Researcher: The target is a bacterial restriction endonuclease: METSSAAAVLRSVCPAEWEDITHFLKTFELNPAHWLKAGGNRGSIAKEIDEMFGERGWREVRVDLLTQGLLIGKNGVVLDRLPEVRQEGYLVDNFKGRVALDVEWNAKDGNLDRDMSAYRAWHEAGVISAAVLITQDRVALKGLAEEIWASHQETLAPEQRRSKLPIDLDTSTTTNLEKAALRVRRGVMGTCPLLVIAATRDTWNGQTYSST

The starting minibinder is: GELKLRVVQVVKVSDDDDDDDIELLINTEVTARTDGDDDVPSLEFLLAAYKAFRRRVVERRRPRIRRVLRRLRRR

Modeller: Every structure and binding outcome here comes from computational prediction, not measurement.

Researcher: The first trial makes binder replacements Asp21Lys in a loop and Glu44Leu and Phe45Leu in the helix. Asp21 grazes target Ile72 to Lys74, Glu44 grazes target Val127, and Phe45 rests on target Val61, Val63, Phe95, Trp122 and Val127. Would predicted binding stay the same?

Modeller: No, it would increase, and this becomes the working design. Leu45 keeps target Val63 and Trp122, while binder Pro41 gains target Phe95. Lys21 and Leu44 touch only lightly. Leucine may suit this greasy patch better than glutamate, but no replacement is isolated.

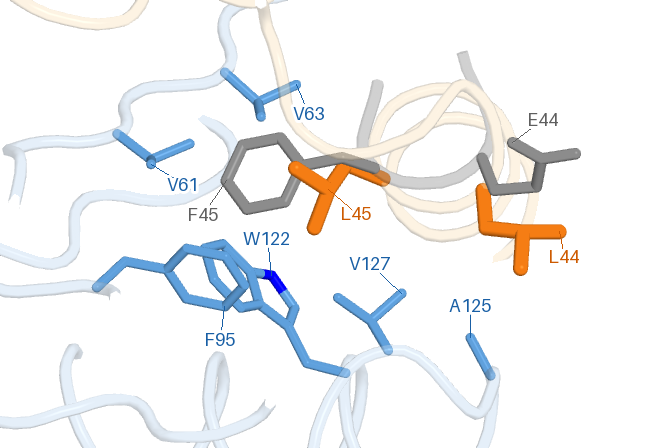
Phe45Leu and Glu44Leu near target Val63, Trp122 and Val127, with old side chains gray, new ones orange and target residues blue. Each close-up shows one of several predicted models, with close polar atoms joined by dashes; the text counts only contacts that most of the models share.

Researcher: Next come Ile22Trp in the loop and Leu24Asp and Asn27Trp in the second strand. Ile22 contacts target Leu79, Leu24 contacts target Leu71 and Leu82, and Asn27 pairs backbones with target Gln68. True or false: predicted binding weakens.

Modeller: True, by a lot, and no reliable pose emerges. Placing a charge against two leucines is a plausible cause, though either tryptophan could contribute.

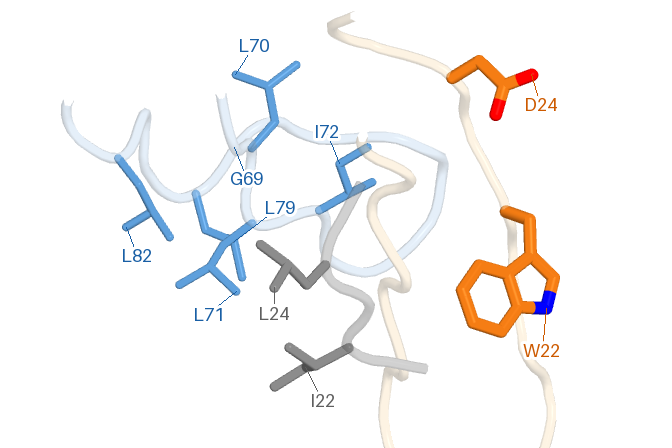
Ile22Trp and Leu24Asp overlaid on the earlier pose, near target Leu71, Leu79 and Leu82.

Researcher: Take Asp35Ser and Asp37Pro in the loop after that strand, with Ala48Arg in the helix. Asp35 hydrogen-bonds to target Glu60 despite their like charges, Asp37 has no steady partner, and Ala48 makes a backbone hydrogen bond with target Tyr90. Is this predicted to be neutral?

Modeller: No, it's detrimental, and the binder's placement becomes uncertain. Arginine may crowd the helix face, or proline may constrain the loop.

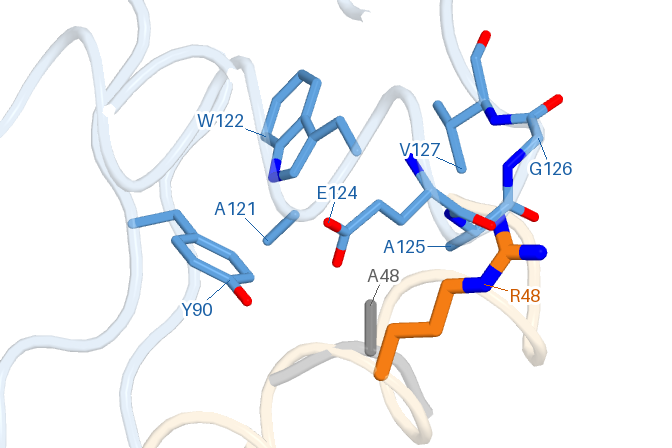
Ala48Arg overlaid on the earlier pose, near target Tyr90, Trp122 and Ala125.

Researcher: Consider Glu23Ile, Leu25Phe and Ala32Ile along the strand, plus helical Ala52Trp. Glu23 and Leu25 pair with target Ile72 and Leu70, and Leu25 lies against both. Ala32 brushes target Arg62 and Val63, and Ala52 brushes target Tyr90. Is it correct that this outperforms the working design?

Modeller: Incorrect; it's predicted to underperform badly, with no dependable pose. Added bulk might obstruct the strand pairing, but there are no contacts to check.

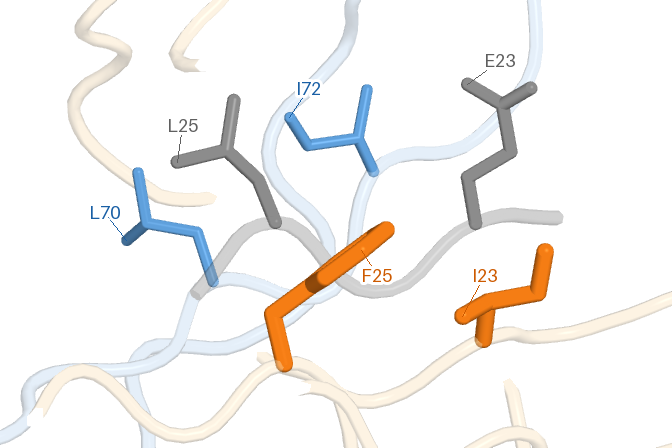
Leu25Phe and Glu23Ile overlaid on the earlier pose, beside target Leu70 and Ile72.

Researcher: Now Arg33Tyr, Leu45Val and Ala52Trp. On the strand, Arg33 pairs with target Arg62 and forms a salt bridge with target Asp64. Leu45 contacts target Val63 and Trp122, and Ala52 skims target Tyr90. Would binding hold steady?

Modeller: No, it's expected to fall sharply, leaving the pose unresolved. Tyrosine cannot make that salt bridge, and valine is shorter and less suited to helices; either could matter, as could the tryptophan.

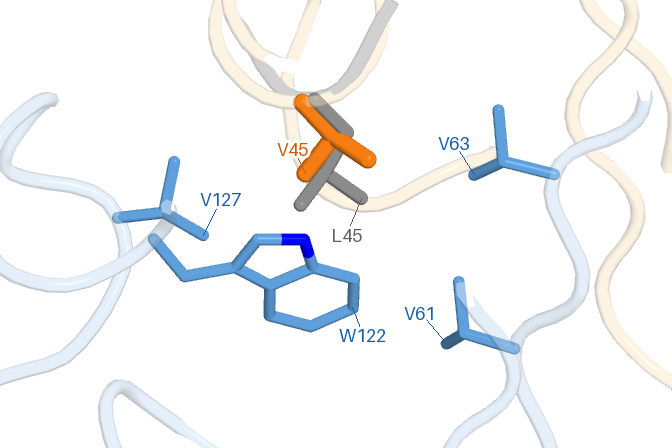
Leu45Val near target Val61, Val63, Trp122 and Val127.

Researcher: What about Glu29Asp on the strand, with Leu44Asn, Arg61Gln and Arg64Lys in the helix? Glu29 pairs with target Leu66, and Leu44 grazes target Ala125 and Val127. Arg61 hydrogen-bonds to target Thr67 and contacts target Leu82 and Val85; Arg64 forms a salt bridge with target Asp80. True or false: this binds more weakly.

Modeller: True, as predicted. Asp29 still pairs, and Asn44 hardly touches. Gln61 keeps only target Val85, and Lys64 loses the salt bridge, although binder Arg71 takes it up. The shorter side chains probably hold this part of the helix less firmly.

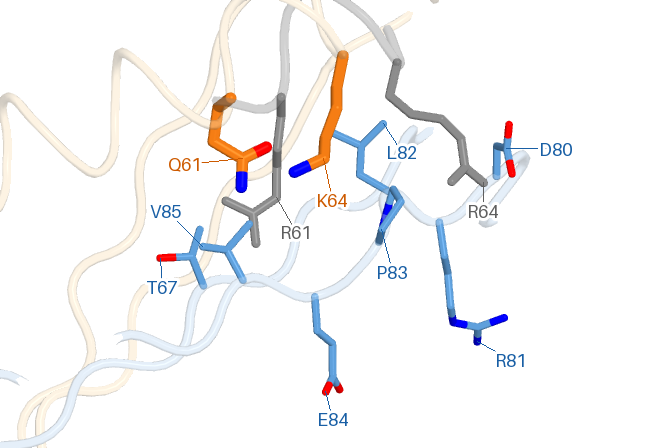
Arg61Gln and Arg64Lys near target Thr67, Asp80, Leu82 and Val85.

Researcher: Next are Leu24Gln and Leu25Ile on the strand, and Phe53Tyr and Ile65Val in the helix. Leu24 and Ile65 both contact target Leu71 and Leu82. Leu25 covers target Leu70 and Ile72, and Phe53 covers target Leu65, Gly89 and Tyr90. Is that neutral?

Modeller: No, it's predicted to be very detrimental, with no trustworthy placement. Making one partner of the target's leucine patch polar and shrinking another may loosen the packing.

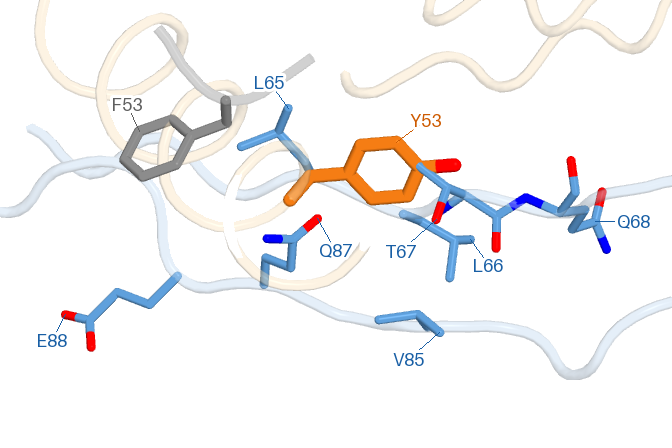
Phe53Tyr overlaid on the earlier pose, near target Leu65, Thr67 and Gln87.

Researcher: Try Thr31Ile and Thr34Ser on the strand, with Phe53Gln. Thr31 pairs with target Asp64, Thr34 brushes target Glu60 and Val61, and Phe53 sits on target Leu65, Gly89 and Tyr90. Does this outperform the working design?

Modeller: No, it falls far behind in the prediction. Without a settled pose, the cause is unclear.

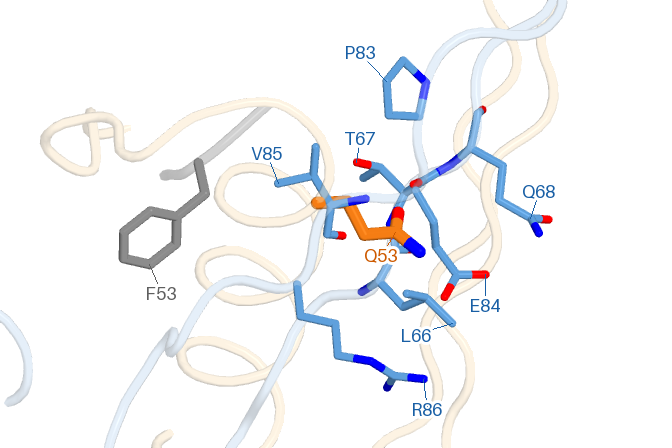
Phe53Gln overlaid on the earlier pose, near target Thr67, Gln68 and Val85.

Researcher: Suppose Ile22Trp, Thr28Met and Thr34Lys are the only differences. Ile22 meets target Leu79, Thr28 on the strand meets target Leu65 and Thr67, and Thr34 skims target Glu60 and Val61. Would binding be unchanged?

Modeller: No, predicted binding drops steeply, without a credible pose. Both variants carrying Trp22 fare this way, so it may be too bulky, though it's never tested alone.

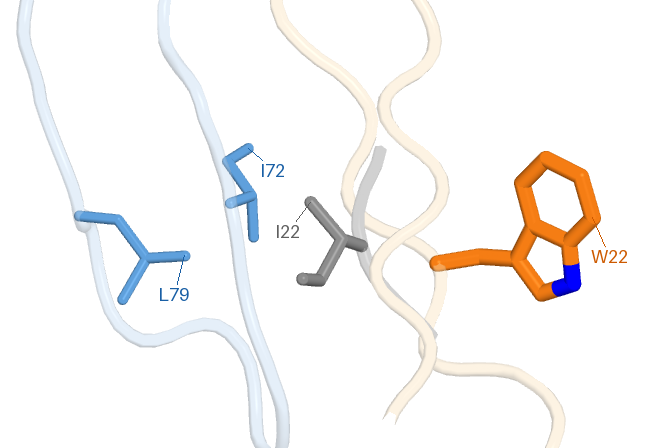
Ile22Trp overlaid on the earlier pose, beside target Ile72 and Leu79.

Researcher: Then Glu29Met, Thr34Asp and Phe53Met. Glu29 pairs with target Leu66, Thr34 grazes target Glu60, and Phe53 contacts target Leu65, Gly89 and Tyr90. True or false: predicted binding weakens.

Modeller: True, greatly, and the pose is uncertain. Asp34 might repel target Glu60, but that is only an inference.

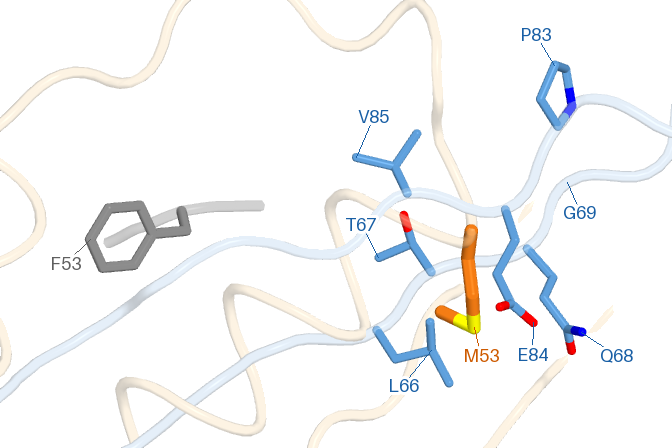
Phe53Met overlaid on the earlier pose, near target Thr67, Gln68 and Val85.

Researcher: Now Leu25Gln, Thr28Ile and Phe53Tyr. Leu25 lies on target Leu70 and Ile72, Thr28 on target Leu65 and Thr67, and Phe53 on target Leu65, Gly89 and Tyr90. Is this change neutral?

Modeller: No, it's computed to be strongly detrimental, with no firm placement. Glutamine gives up greasy contact and isoleucine removes a hydroxyl, either of which could undermine the strand's fit.

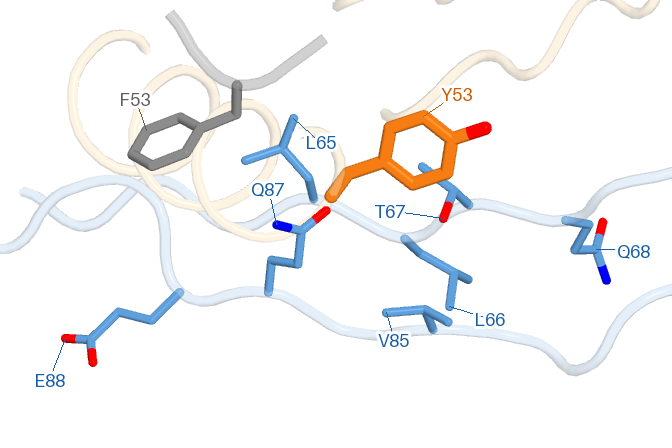
Phe53Tyr overlaid on the earlier pose, beside target Leu65, Val85 and Gln87.

Researcher: Consider Asp35Ser, Ala52Tyr, Phe53Gln and Arg61Tyr. Asp35 sits against target Glu60. Ala52 grazes target Tyr90, Phe53 contacts that residue and target Leu65, and Arg61 touches target Thr67, Leu82 and Val85. Is it correct that this outperforms the working design?

Modeller: Correct, by prediction, and all four are carried forward. Ser35 keeps the hydrogen bonds without the charge repulsion. Tyr52 contacts target Ala121 and hydrogen-bonds to target Ser117, while Gln53 keeps target Leu65 and hydrogen-bonds to target Gln87. Tyr61 lies against target Leu82 and Val85 and bonds to the target backbone at Thr67, Gly69 and Pro83. Combining packing with hydrogen bonds probably helps. Ser35 and Gln53 also appear in poorer variants, so context seems to matter.

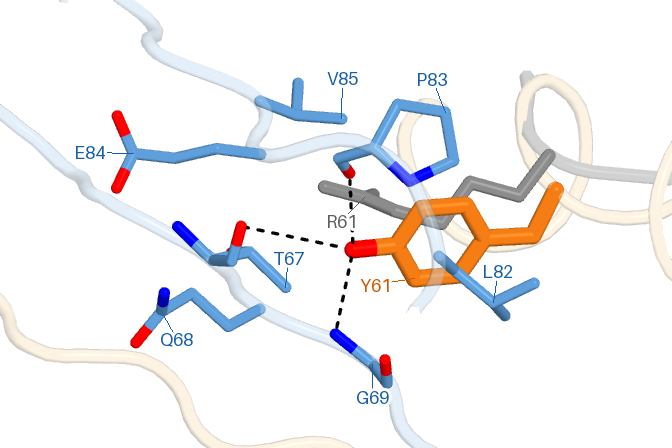
Arg61Tyr among target Thr67, Gly69, Leu82, Pro83 and Val85.

Researcher: Next are Thr31Ile, Asp39Asn and Ala49Tyr. Thr31 pairs with target Asp64, Asp39 in the loop has no steady partner, and Ala49 in the helix touches target Val63. Would binding remain the same?

Modeller: No, it's predicted to decrease greatly. Ile31 still pairs, Asn39 stays free, and Tyr49 spreads over target Val63, Leu65, Ala125 and Val127. Binder Leu45 loses target Trp122, perhaps through crowding, but the contacts don't explain so large a drop.

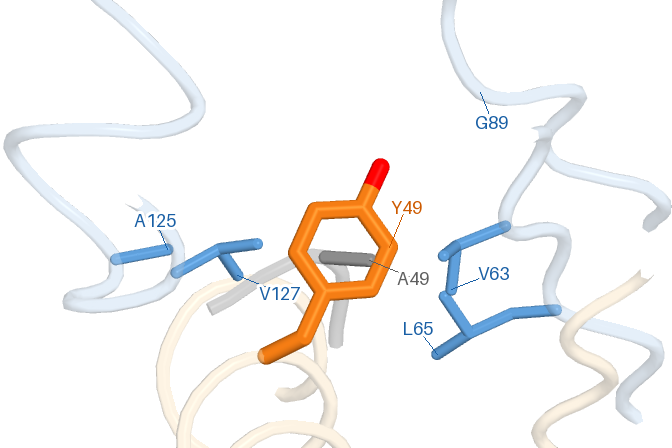
Ala49Tyr near target Val63, Leu65, Ala125 and Val127.

Researcher: Take Glu29Trp, Asp38Glu and Leu44Phe. Glu29 pairs with target Leu66, Asp38 in the loop forms a salt bridge with target Arg59, and Leu44 brushes target Ala125 and Val127. True or false: this binds more weakly.

Modeller: True, in the prediction. Trp29 adds contact with target Leu66 and Gln68, and Phe44 with target Val127. However, Glu38 loses the salt bridge and binder Pro41 leaves target Phe95. A looser loop may outweigh the added packing.

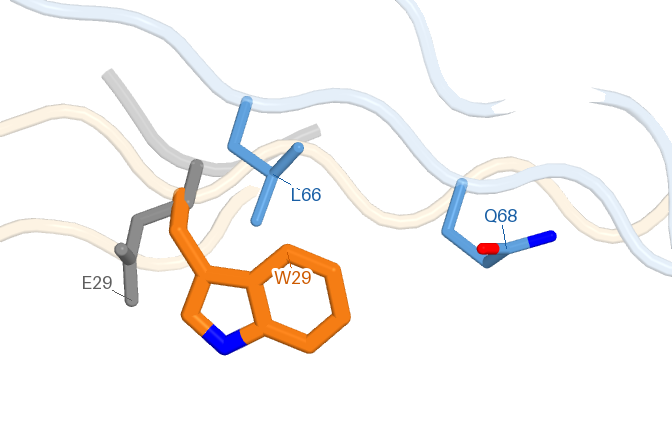
Glu29Trp beside target Leu66 and Gln68.

Researcher: What of Val30Ile, Leu45Gln and Ala49Tyr? Val30 on the strand contacts target Leu65. Leu45 now touches target Val61, Val63, Trp122 and Val127, and Ala49 touches target Val63. Is this neutral?

Modeller: No, it's predicted to be highly beneficial and becomes the working design. Ile30 keeps target Leu65. Gln45 hydrogen-bonds to the target backbone at Gly97 and Val127, while Tyr49 covers target Val63, Leu65, Trp122 and Val127. Tyr49 fares poorly in the variant retaining Leu45, so glutamine may make room for it, though those variants differ elsewhere too.

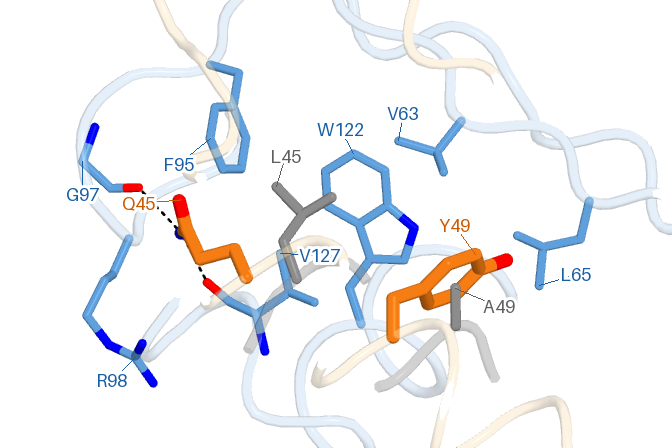
Leu45Gln and Ala49Tyr near target Val63, Gly97, Trp122 and Val127.

Researcher: Now Gln45Tyr, Ala48Asp and Arg56His, all helical. Gln45 bonds to target Gly97 and Val127, Ala48 grazes target Ala125, and Arg56 grazes target Glu124. Does this outperform the working design?

Modeller: No, it's predicted to underperform by a wide margin. Tyr45 trades both backbone bonds for contact and a hydrogen bond with target Arg98, and binder Val40 and Pro41 lose target Phe95. Asp48 and His56 make only glancing contact. The ring probably cannot reproduce glutamine's fit.

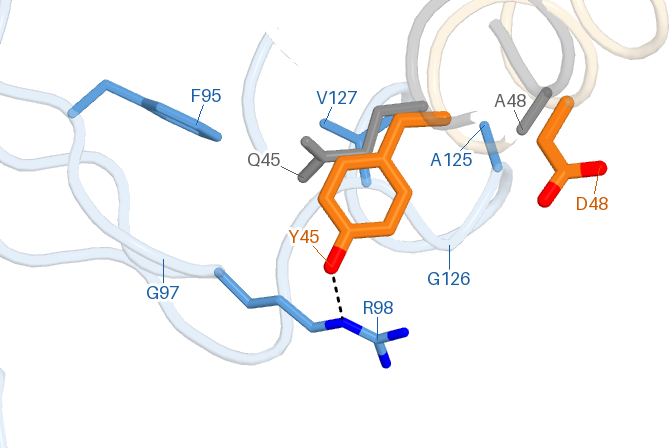
Gln45Tyr and Ala48Asp near target Phe95, Arg98, Ala125 and Val127.

Researcher: Consider Ile26Gln on the strand, with Leu46Trp, Tyr49Ile and Gln53Asn in the helix. Ile26 brushes target Thr67 and Gln68, Leu46 contacts target Val63, Tyr49 covers the patch around target Trp122, and Gln53 bonds to target Gln87. Would binding stay the same?

Modeller: No, predicted binding falls sharply, and no reliable pose remains. Isoleucine and asparagine may lack the reach, while tryptophan may crowd target Val63.

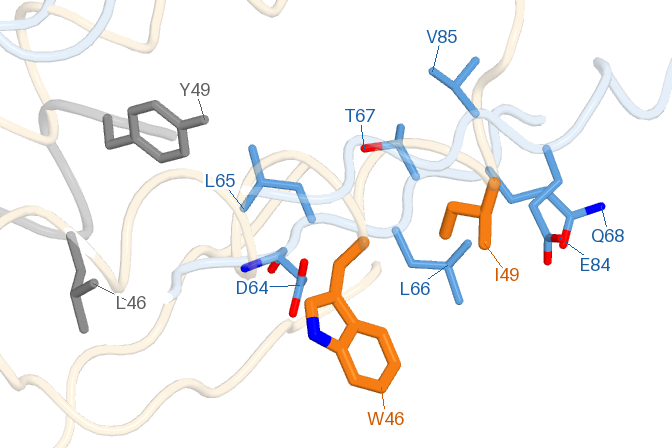
Tyr49Ile and Leu46Trp overlaid on the earlier pose, near target Asp64, Leu65 and Thr67.

Researcher: Which design is best overall?

Modeller: The one completed by Val30Ile, Leu45Gln and Ala49Tyr, predicted to bind far better than the start, with a confidently modelled interface: GELKLRVVQVVKVSDDDDDDKIELLINTEITARTSGDDDVPSLLQLLAYYKYQRRRVVERYRPRIRRVLRRLRRR

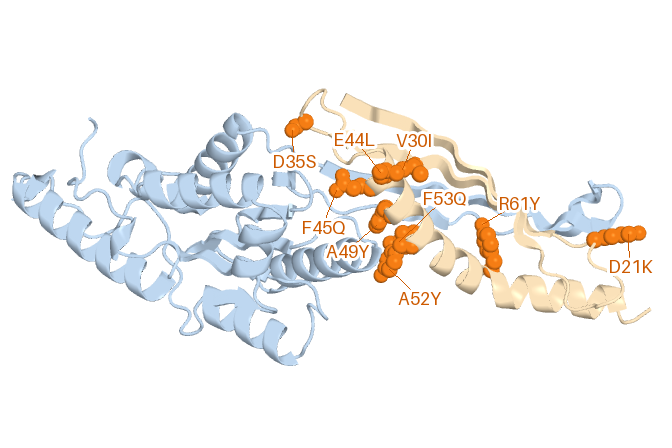
The final complex, with the target pale blue, the binder pale orange and side chains that differ from the start as orange spheres.

Researcher: What does this target want from a binder?

Modeller: The predictions favor a strand, binder positions 23 to 35, pairing backbones with the target from Ile72 to Glu60. Around it, they favor aliphatic side chains at binder positions 22, 24, 25, 30, 46, 65 and 68, and uncharged Ser35 beside target Glu60. Binder Arg33, Asp38 and Arg64 supply salt bridges to target Asp64, Arg59 and Asp80.

On the binder's helix, they favor side chains that both pack and hydrogen-bond: Gln45, Tyr52, Gln53 and Tyr61, alongside Tyr49 on the greasy patch around target Trp122. They disfavor variants that put polar groups against the target's leucines, give up salt bridges, or add tryptophan at binder positions 22, 46 or 52. Because replacements always come in groups, these preferences describe combinations more securely than single residues.